Mutating a nanobody against a DUF3788 family protein

The target is a DUF3788 family protein from Bacteroidales.

Target sequence: MNALILKDKEVFPTDEVLENALKSSYPAFNKLRDELTATDVRIEWNYYNDGKAWMGKMLFKKKNLGWLQIYDGYCTTSCFFMERHLEAIGGLDITESIKTNFYQQKPSGKLTPMTVNIHTAEDIDDTLKMLDFKKKLK

Starting nanobody sequence: QVQLVESGGGLVQAGGSLRLSCAASGFTFSSSRTAWFRRAPGKEREFVAAIVGKKNYWFYTDSVKGRFTISRDHAKNTVSLQMNSLRPEDTAVYYCATRDWEDGIEYWGQGTRVTVSA

Predicted starting complex, target first:
Amino acid sequence: MNALILKDKEVFPTDEVLENALKSSYPAFNKLRDELTATDVRIEWNYYNDGKAWMGKMLFKKKNLGWLQIYDGYCTTSCFFMERHLEAIGGLDITESIKTNFYQQKPSGKLTPMTVNIHTAEDIDDTLKMLDFKKKLK
Amino acid sequence: QVQLVESGGGLVQAGGSLRLSCAASGFTFSSSRTAWFRRAPGKEREFVAAIVGKKNYWFYTDSVKGRFTISRDHAKNTVSLQMNSLRPEDTAVYYCATRDWEDGIEYWGQGTRVTVSA
Repeated sequence: MNALILKDKEVFPTDEVLENALKSSYPAFNKLRDELTATDVRIEWNYYNDGKAWMGKMLFKKKNLGWLQIYDGYCTTSCFFMERHLEAIGGLDITESIKTNFYQQKPSGKLTPMTVNIHTAEDIDDTLKMLDFKKKLK
Repeated sequence: QVQLVESGGGLVQAGGSLRLSCAASGFTFSSSRTAWFRRAPGKEREFVAAIVGKKNYWFYTDSVKGRFTISRDHAKNTVSLQMNSLRPEDTAVYYCATRDWEDGIEYWGQGTRVTVSA
């Protein structure tokens, strides 16, 4: 139901653009951004023609960890996992509903996304654990 | 050729129990995610429970936690759903579905009917 909100390729997602889009969740986004920086994760903003929206690629050194996506009033972080890693996700110490949603998805190709919704600062710990797990995968 | 066959459905009074079983042929559960879904009359199919991998990680939708238990028997190549403290809102056709890690295809059984009377 919700759609990506940063649709204009001529409007870069500056702090002002992000604040207007995220509204009451903007403080949580700022905390997320600080935590990413503290763990050497950079955000590379690109406009993606497939989704016709700006998305933030989360990079650790040369490794693409996944995407940060902006919605009306919240953001998400997503990592994609190959089939051989799907069992290990069951053992992650993250909110159970994230894993339940991950495992109830219908198959689509060889990659399966795990998504954390960020509305408040309390949601950030799940993202950090997900990203740490992704960093350590070969 | 993969086939999944559910069994164990029936009519039961509220507060009662049923045990559903899903048997597979042409497929081995040991490297897969297997889930139970249900479809109540006039509603969309919804997730109930899943069992994942050789370590048997398990997940449940909130409305069944503490009442339903999913389990796997590797020797018999079956997945079961023990349903206790049944309520009228648990009335549905229950489906077994499994996702094969190797081809990524999801296979479904034909379903077994559970009716819980007040």

All structures and binding changes here are computed predictions, unconfirmed by measurement.

1. The first round makes Y57Q in the binder's CDR2, where the tyrosine lies against target helix residues E87, G90 and G91. Modeling suggests that the binder loses affinity, so the starting design remains the incumbent, the best so far. The variant cannot be placed reliably, but glycines leave a flat surface that probably suits a ring better than a flexible amide.

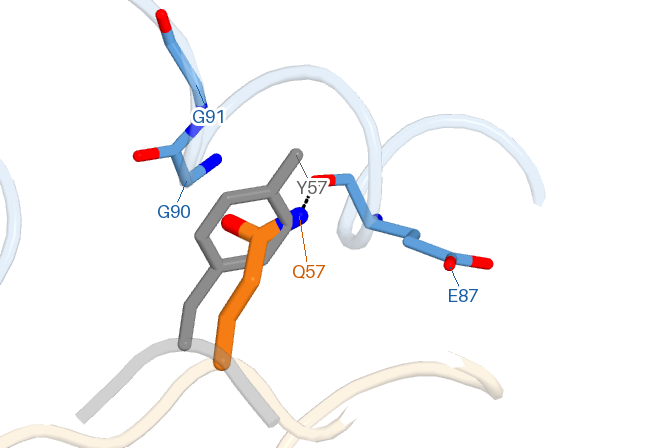
Y57Q beside target E87, G90 and G91, with the old side chain gray, the new one orange and target residues blue. Each close-up shows one of several predicted models, with close polar atoms joined by dashes; the discussion ignores those that don't recur across predictions.

2. K55N, F59K and E106K come together. Binder K55 hydrogen-bonds through its backbone to target E87, F59 covers target K99, T100 and Y103, and E106 in CDR3 meets target P107. This form is predicted to perform worse than the incumbent. Its pose is uncertain; putting a charge in place of the F59 ring is one plausible cost.

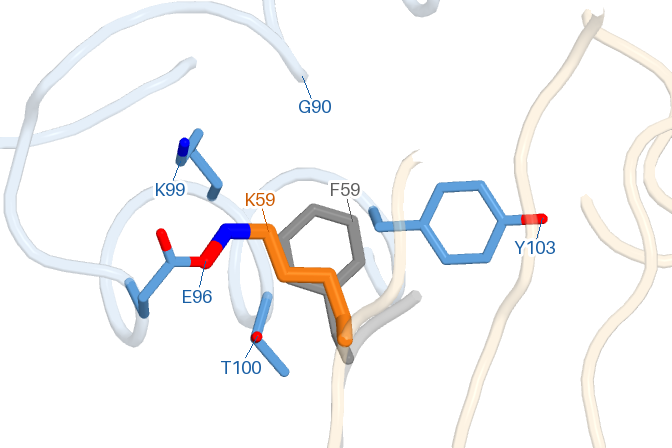
F59K with target K99, T100 and Y103.

3. Y57L and F59L replace the rings over the target's glycine pair and its K99, T100 and Y103 patch. Predicted binding is reduced. No dependable pose emerges, but hydrophobicity alone seems insufficient at one or both positions.

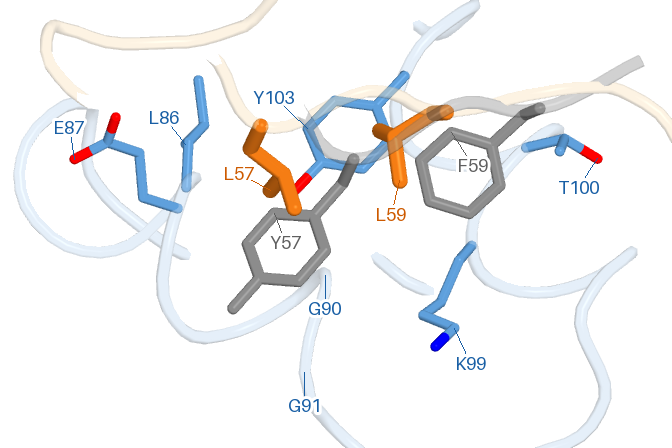
Y57L and F59L near target G90, G91, T100 and Y103.

4. W58T changes a CDR2 residue that only grazes target E96. The modeled complex is far more stable, and this variant becomes the incumbent. Threonine makes the same marginal contact, so contacts do not explain the gain. A small, strand-favoring residue may better support the neighboring binder rings.

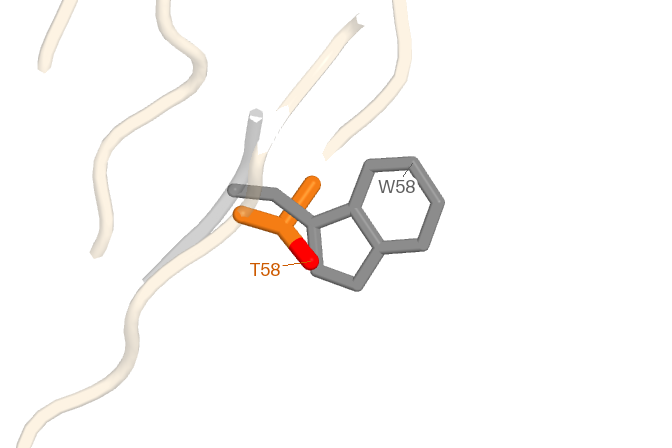
W58T, with no target residue near enough to draw.

5. F59P accompanies the CDR3 mutations D103G and G104A. Binder F59 rests on target E96, K99, T100 and Y103; the other two skim target E83, and binder G104 also skims target P107. Predicted affinity is far lower than the incumbent's. No pose is trustworthy, though proline removes both a ring and a backbone hydrogen-bond donor, which could disturb CDR2.

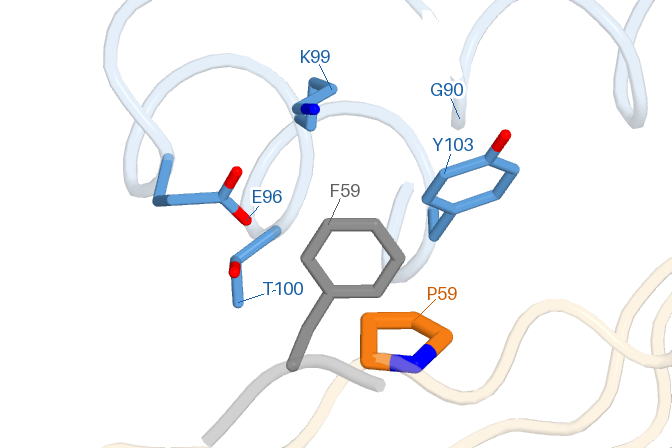
F59P with target E96, K99, T100 and Y103.

6. V52L and E106D alter residues touching target Y103 and P107, respectively. Modeling suggests a large loss of affinity. The new contacts are unresolved. Leucine may crowd the target tyrosine, or the shorter aspartate may fall short of the proline.

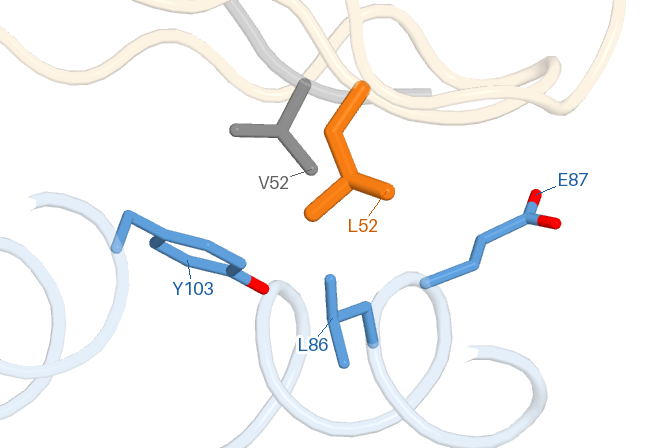
V52L among target L86, E87 and Y103.

7. R33P is paired with D103S. In CDR1, R33 leans on target Y103 and hydrogen-bonds to its backbone, while binder D103 scarcely reaches target E83. This form is computed to perform far worse than the incumbent. It has no reliable placement, but proline cannot supply the arginine's hydrogen bond, a possible cause.

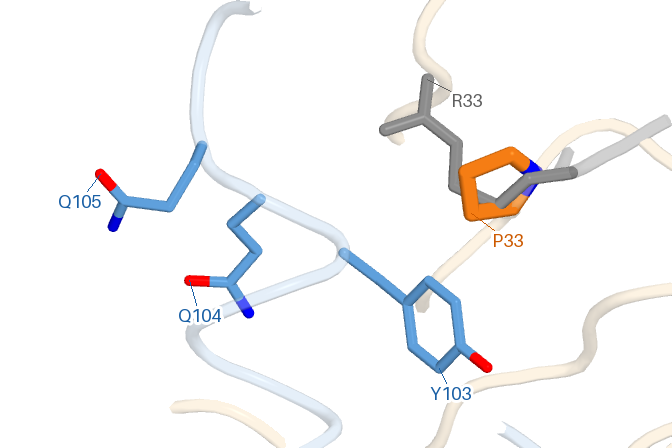
R33P beside target Y103, Q104 and Q105.

8. Y57F joins R99F and W101T in CDR3. Binder Y57 covers the target glycines, R99 forms a salt bridge with target E83 and contacts P107, and W101 touches target L86. Predicted binding is enhanced, and all three mutations carry forward. F57 keeps the glycine contact, F99 lies against target E83, K106 and P107, and T101 brushes target E83 and R84. Binder R33 takes over the E83 salt bridge and the L86 contact, a rearrangement that may underlie the gain.

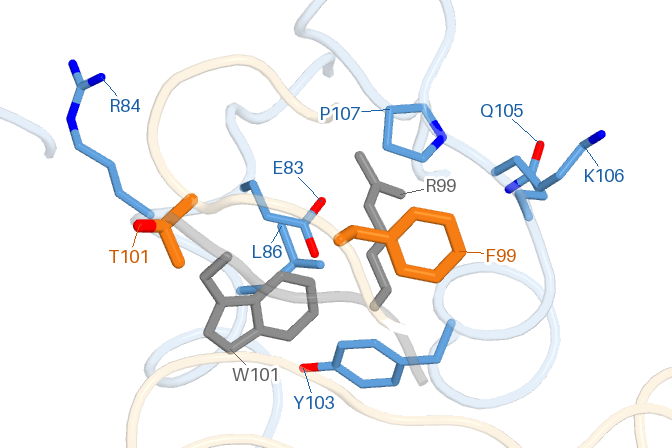
R99F and W101T with target E83, R84, L86, K106 and P107.

9. D100Y and G104V change peripheral CDR3 residues, the first near target E83, the second near target P107 and G109. The modeled complex is far less stable. Valine reaches target G109 and K110, but tyrosine finds no lasting partner, and binder R33 and W101T's neighbor F99 lose their packing against target E83. The added bulk may distort the loop.

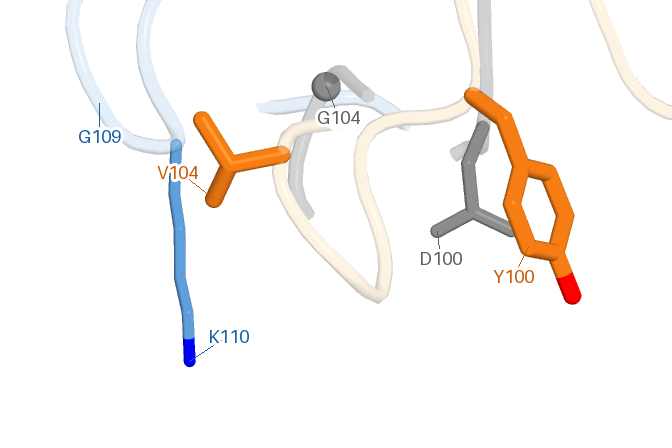
G104V and D100Y with target G109 and K110, the old binder overlaid on the new pose.

10. F99R removes the ring lying against target E83, K106 and P107. Predicted affinity is similar, and the incumbent stays. Arginine bridges to target E83, touches P107 and hydrogen-bonds to T112 and the Q105 backbone. Binder R33 meanwhile gives up target E83 and L86, so gains and losses appear to cancel.

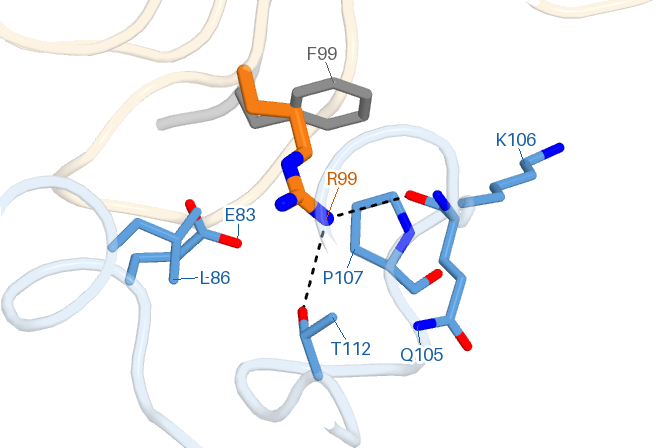
F99R with target E83, Q105, P107 and T112.

11. K54H and F99W are made together. In CDR2, the K54 backbone hydrogen-bonds to target E87, while binder F99 contacts target E83, K106 and P107. Modeling suggests a gain in affinity, and both enter the incumbent. Histidine keeps the backbone bond and adds a side-chain bond to E87; tryptophan offers its predecessor's partners a broader ring. Either could help.

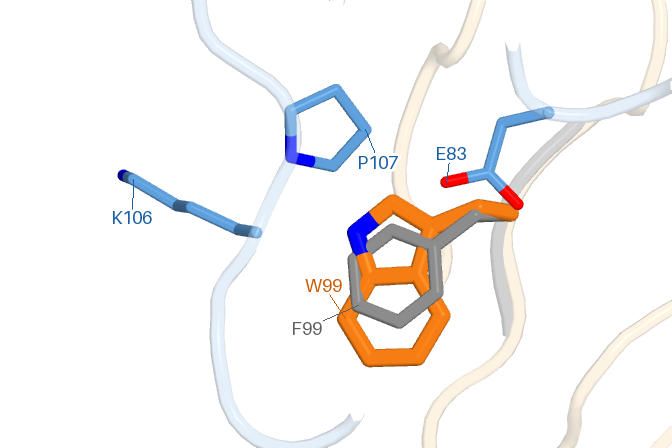
F99W against target E83, K106 and P107.

12. R33K replaces an arginine that now forms a salt bridge with target E83, lies against E83 and L86, and hydrogen-bonds to the target backbone at Y103 and Q105. The lysine form is predicted to perform far worse than the incumbent. Its pose is unsettled. Charge alone seems inadequate, probably because lysine lacks the flat guanidinium group that donates hydrogen bonds in several directions across a wide span.

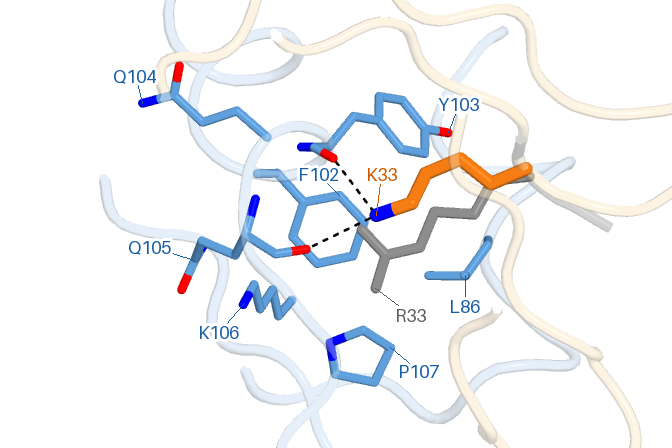
R33K near target L86, Y103 and Q105.

13. R33S shortens the same side chain linking target E83, L86, Y103 and Q105. Predicted binding is greatly reduced. Serine holds no persistent contact, binder W99 loses target E83, and binder T101 loses a backbone bond to target R84. New contacts elsewhere, including framework F37 with target P107, apparently cannot compensate.

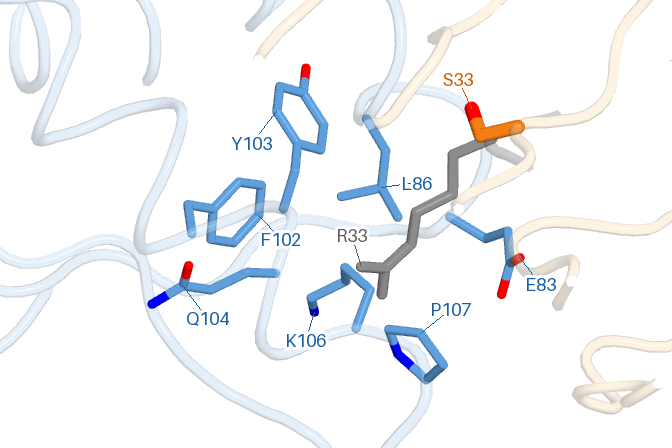
R33S with target E83, L86 and Y103.

14. F57D, D100S and E102D are combined. Binder F57 covers target G90 and G91, D100 skims target E83, and E102 skims target M82, R84 and K110. The modeled complex is less stable. D57 retains only G90, S100 stays marginal, D102 has no steady partner, and binder K55 loses its bond to target E87. A carboxylate is probably a poor cover for the glycine patch.

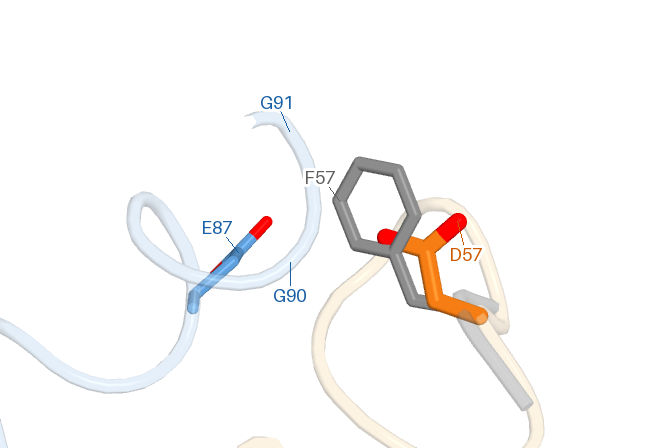
F57D beside target E87, G90 and G91.

15. R33I and E106D change the arginine bridging to target E83 and a glutamate that now grazes target K106. Predicted affinity is far lower than the incumbent's. Isoleucine contacts target L86 and Y103, and aspartate brushes target P107. The arginine's polar bonds vanish, as do backbone bonds from binder K55 and T101, suggesting that hydrophobic contact cannot replace this network.

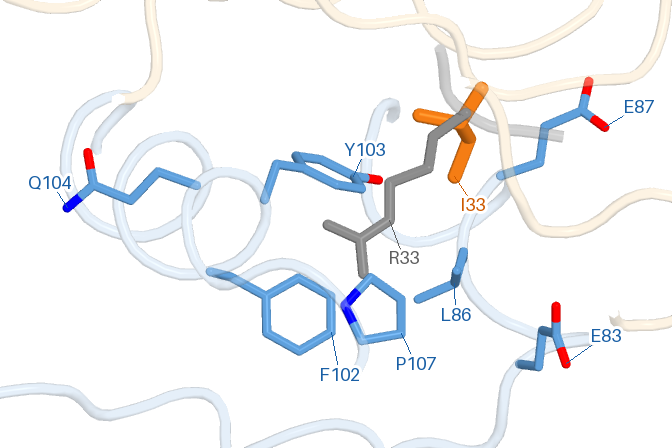
R33I among target E83, L86 and Y103.

16. R33F, G53K and E106W alter that same arginine and two residues lightly touching target E87 and K106, respectively. Modeling suggests a large loss of affinity. The binder shifts: F33 meets target L86 and Y103, K53 remains peripheral, and W106 hydrogen-bonds to target E83 while contacting L86 and P107. Binder K55, F59 and W99 each lose a contact, perhaps displaced by the added bulk.

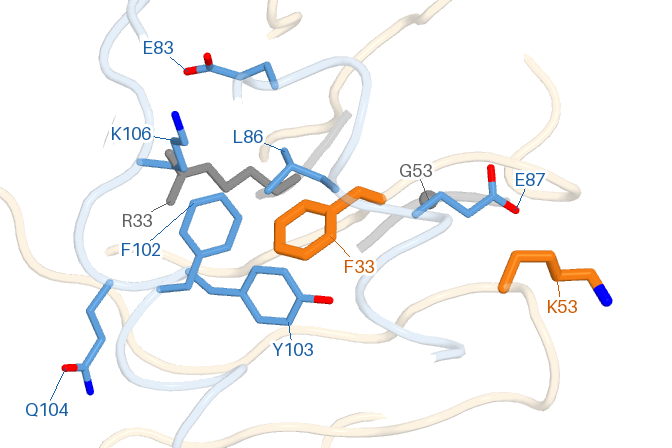
R33F and G53K with target E83, L86, E87 and Y103.

17. H54K and F57Y change the histidine bonded to target E87 and the ring over target G90 and G91. Predicted binding is essentially unaltered, and the incumbent stays. Lysine keeps the backbone bond and tyrosine covers both glycines. Unless their effects cancel, neither matters much, which hints that F99W drives the gain in round 11.

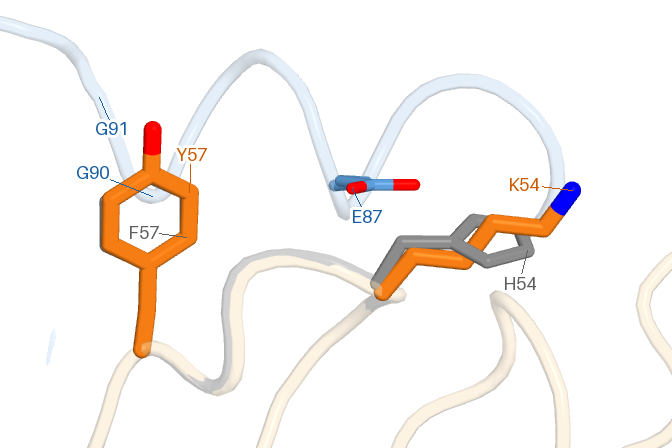
H54K and F57Y beside target E87, G90 and G91.

The best design overall comes from round 11. It carries K54H, Y57F, W58T, R99W and W101T, and is predicted to bind far better than the start.

Final sequence: QVQLVESGGGLVQAGGSLRLSCAASGFTFSSSRTAWFRRAPGKEREFVAAIVGHKNFTFYTDSVKGRFTISRDHAKNTVSLQMNSLRPEDTAVYYCATWDTEDGIEYWGQGTRVTVSA

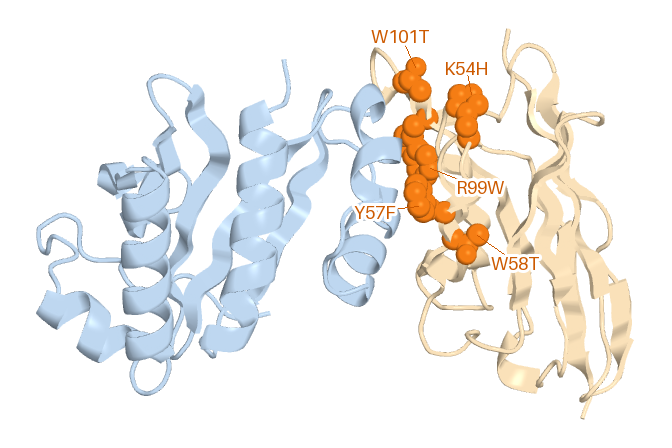
The final complex, with the target pale blue, the binder pale orange and side chains that differ from the start as orange spheres.

In this moderately confident interface, the predictions favor arginine at binder position 33, joining target E83 to the backbone of Y103 and Q105. They favor aromatic rings in CDR2: phenylalanine or tyrosine at 57 over target G90 and G91, and phenylalanine at 59 over target K99, T100 and Y103. Binder V52 and framework F47 add contact with target Y103 and Q104, respectively, while the backbones of binder 54 and 55 hold target E87.

At binder 99, the favored design sets tryptophan against target E83, K106 and P107. Threonine at 101 bonds to target R84 backbone to backbone, though its benefit is never isolated. Threonine is strongly preferred to tryptophan at 58, despite little contact. The predictions argue against replacing binder R33, even with lysine, and, on the evidence of combined mutations, against removing the rings at 57 and 59 or adding bulk at 100 and 104.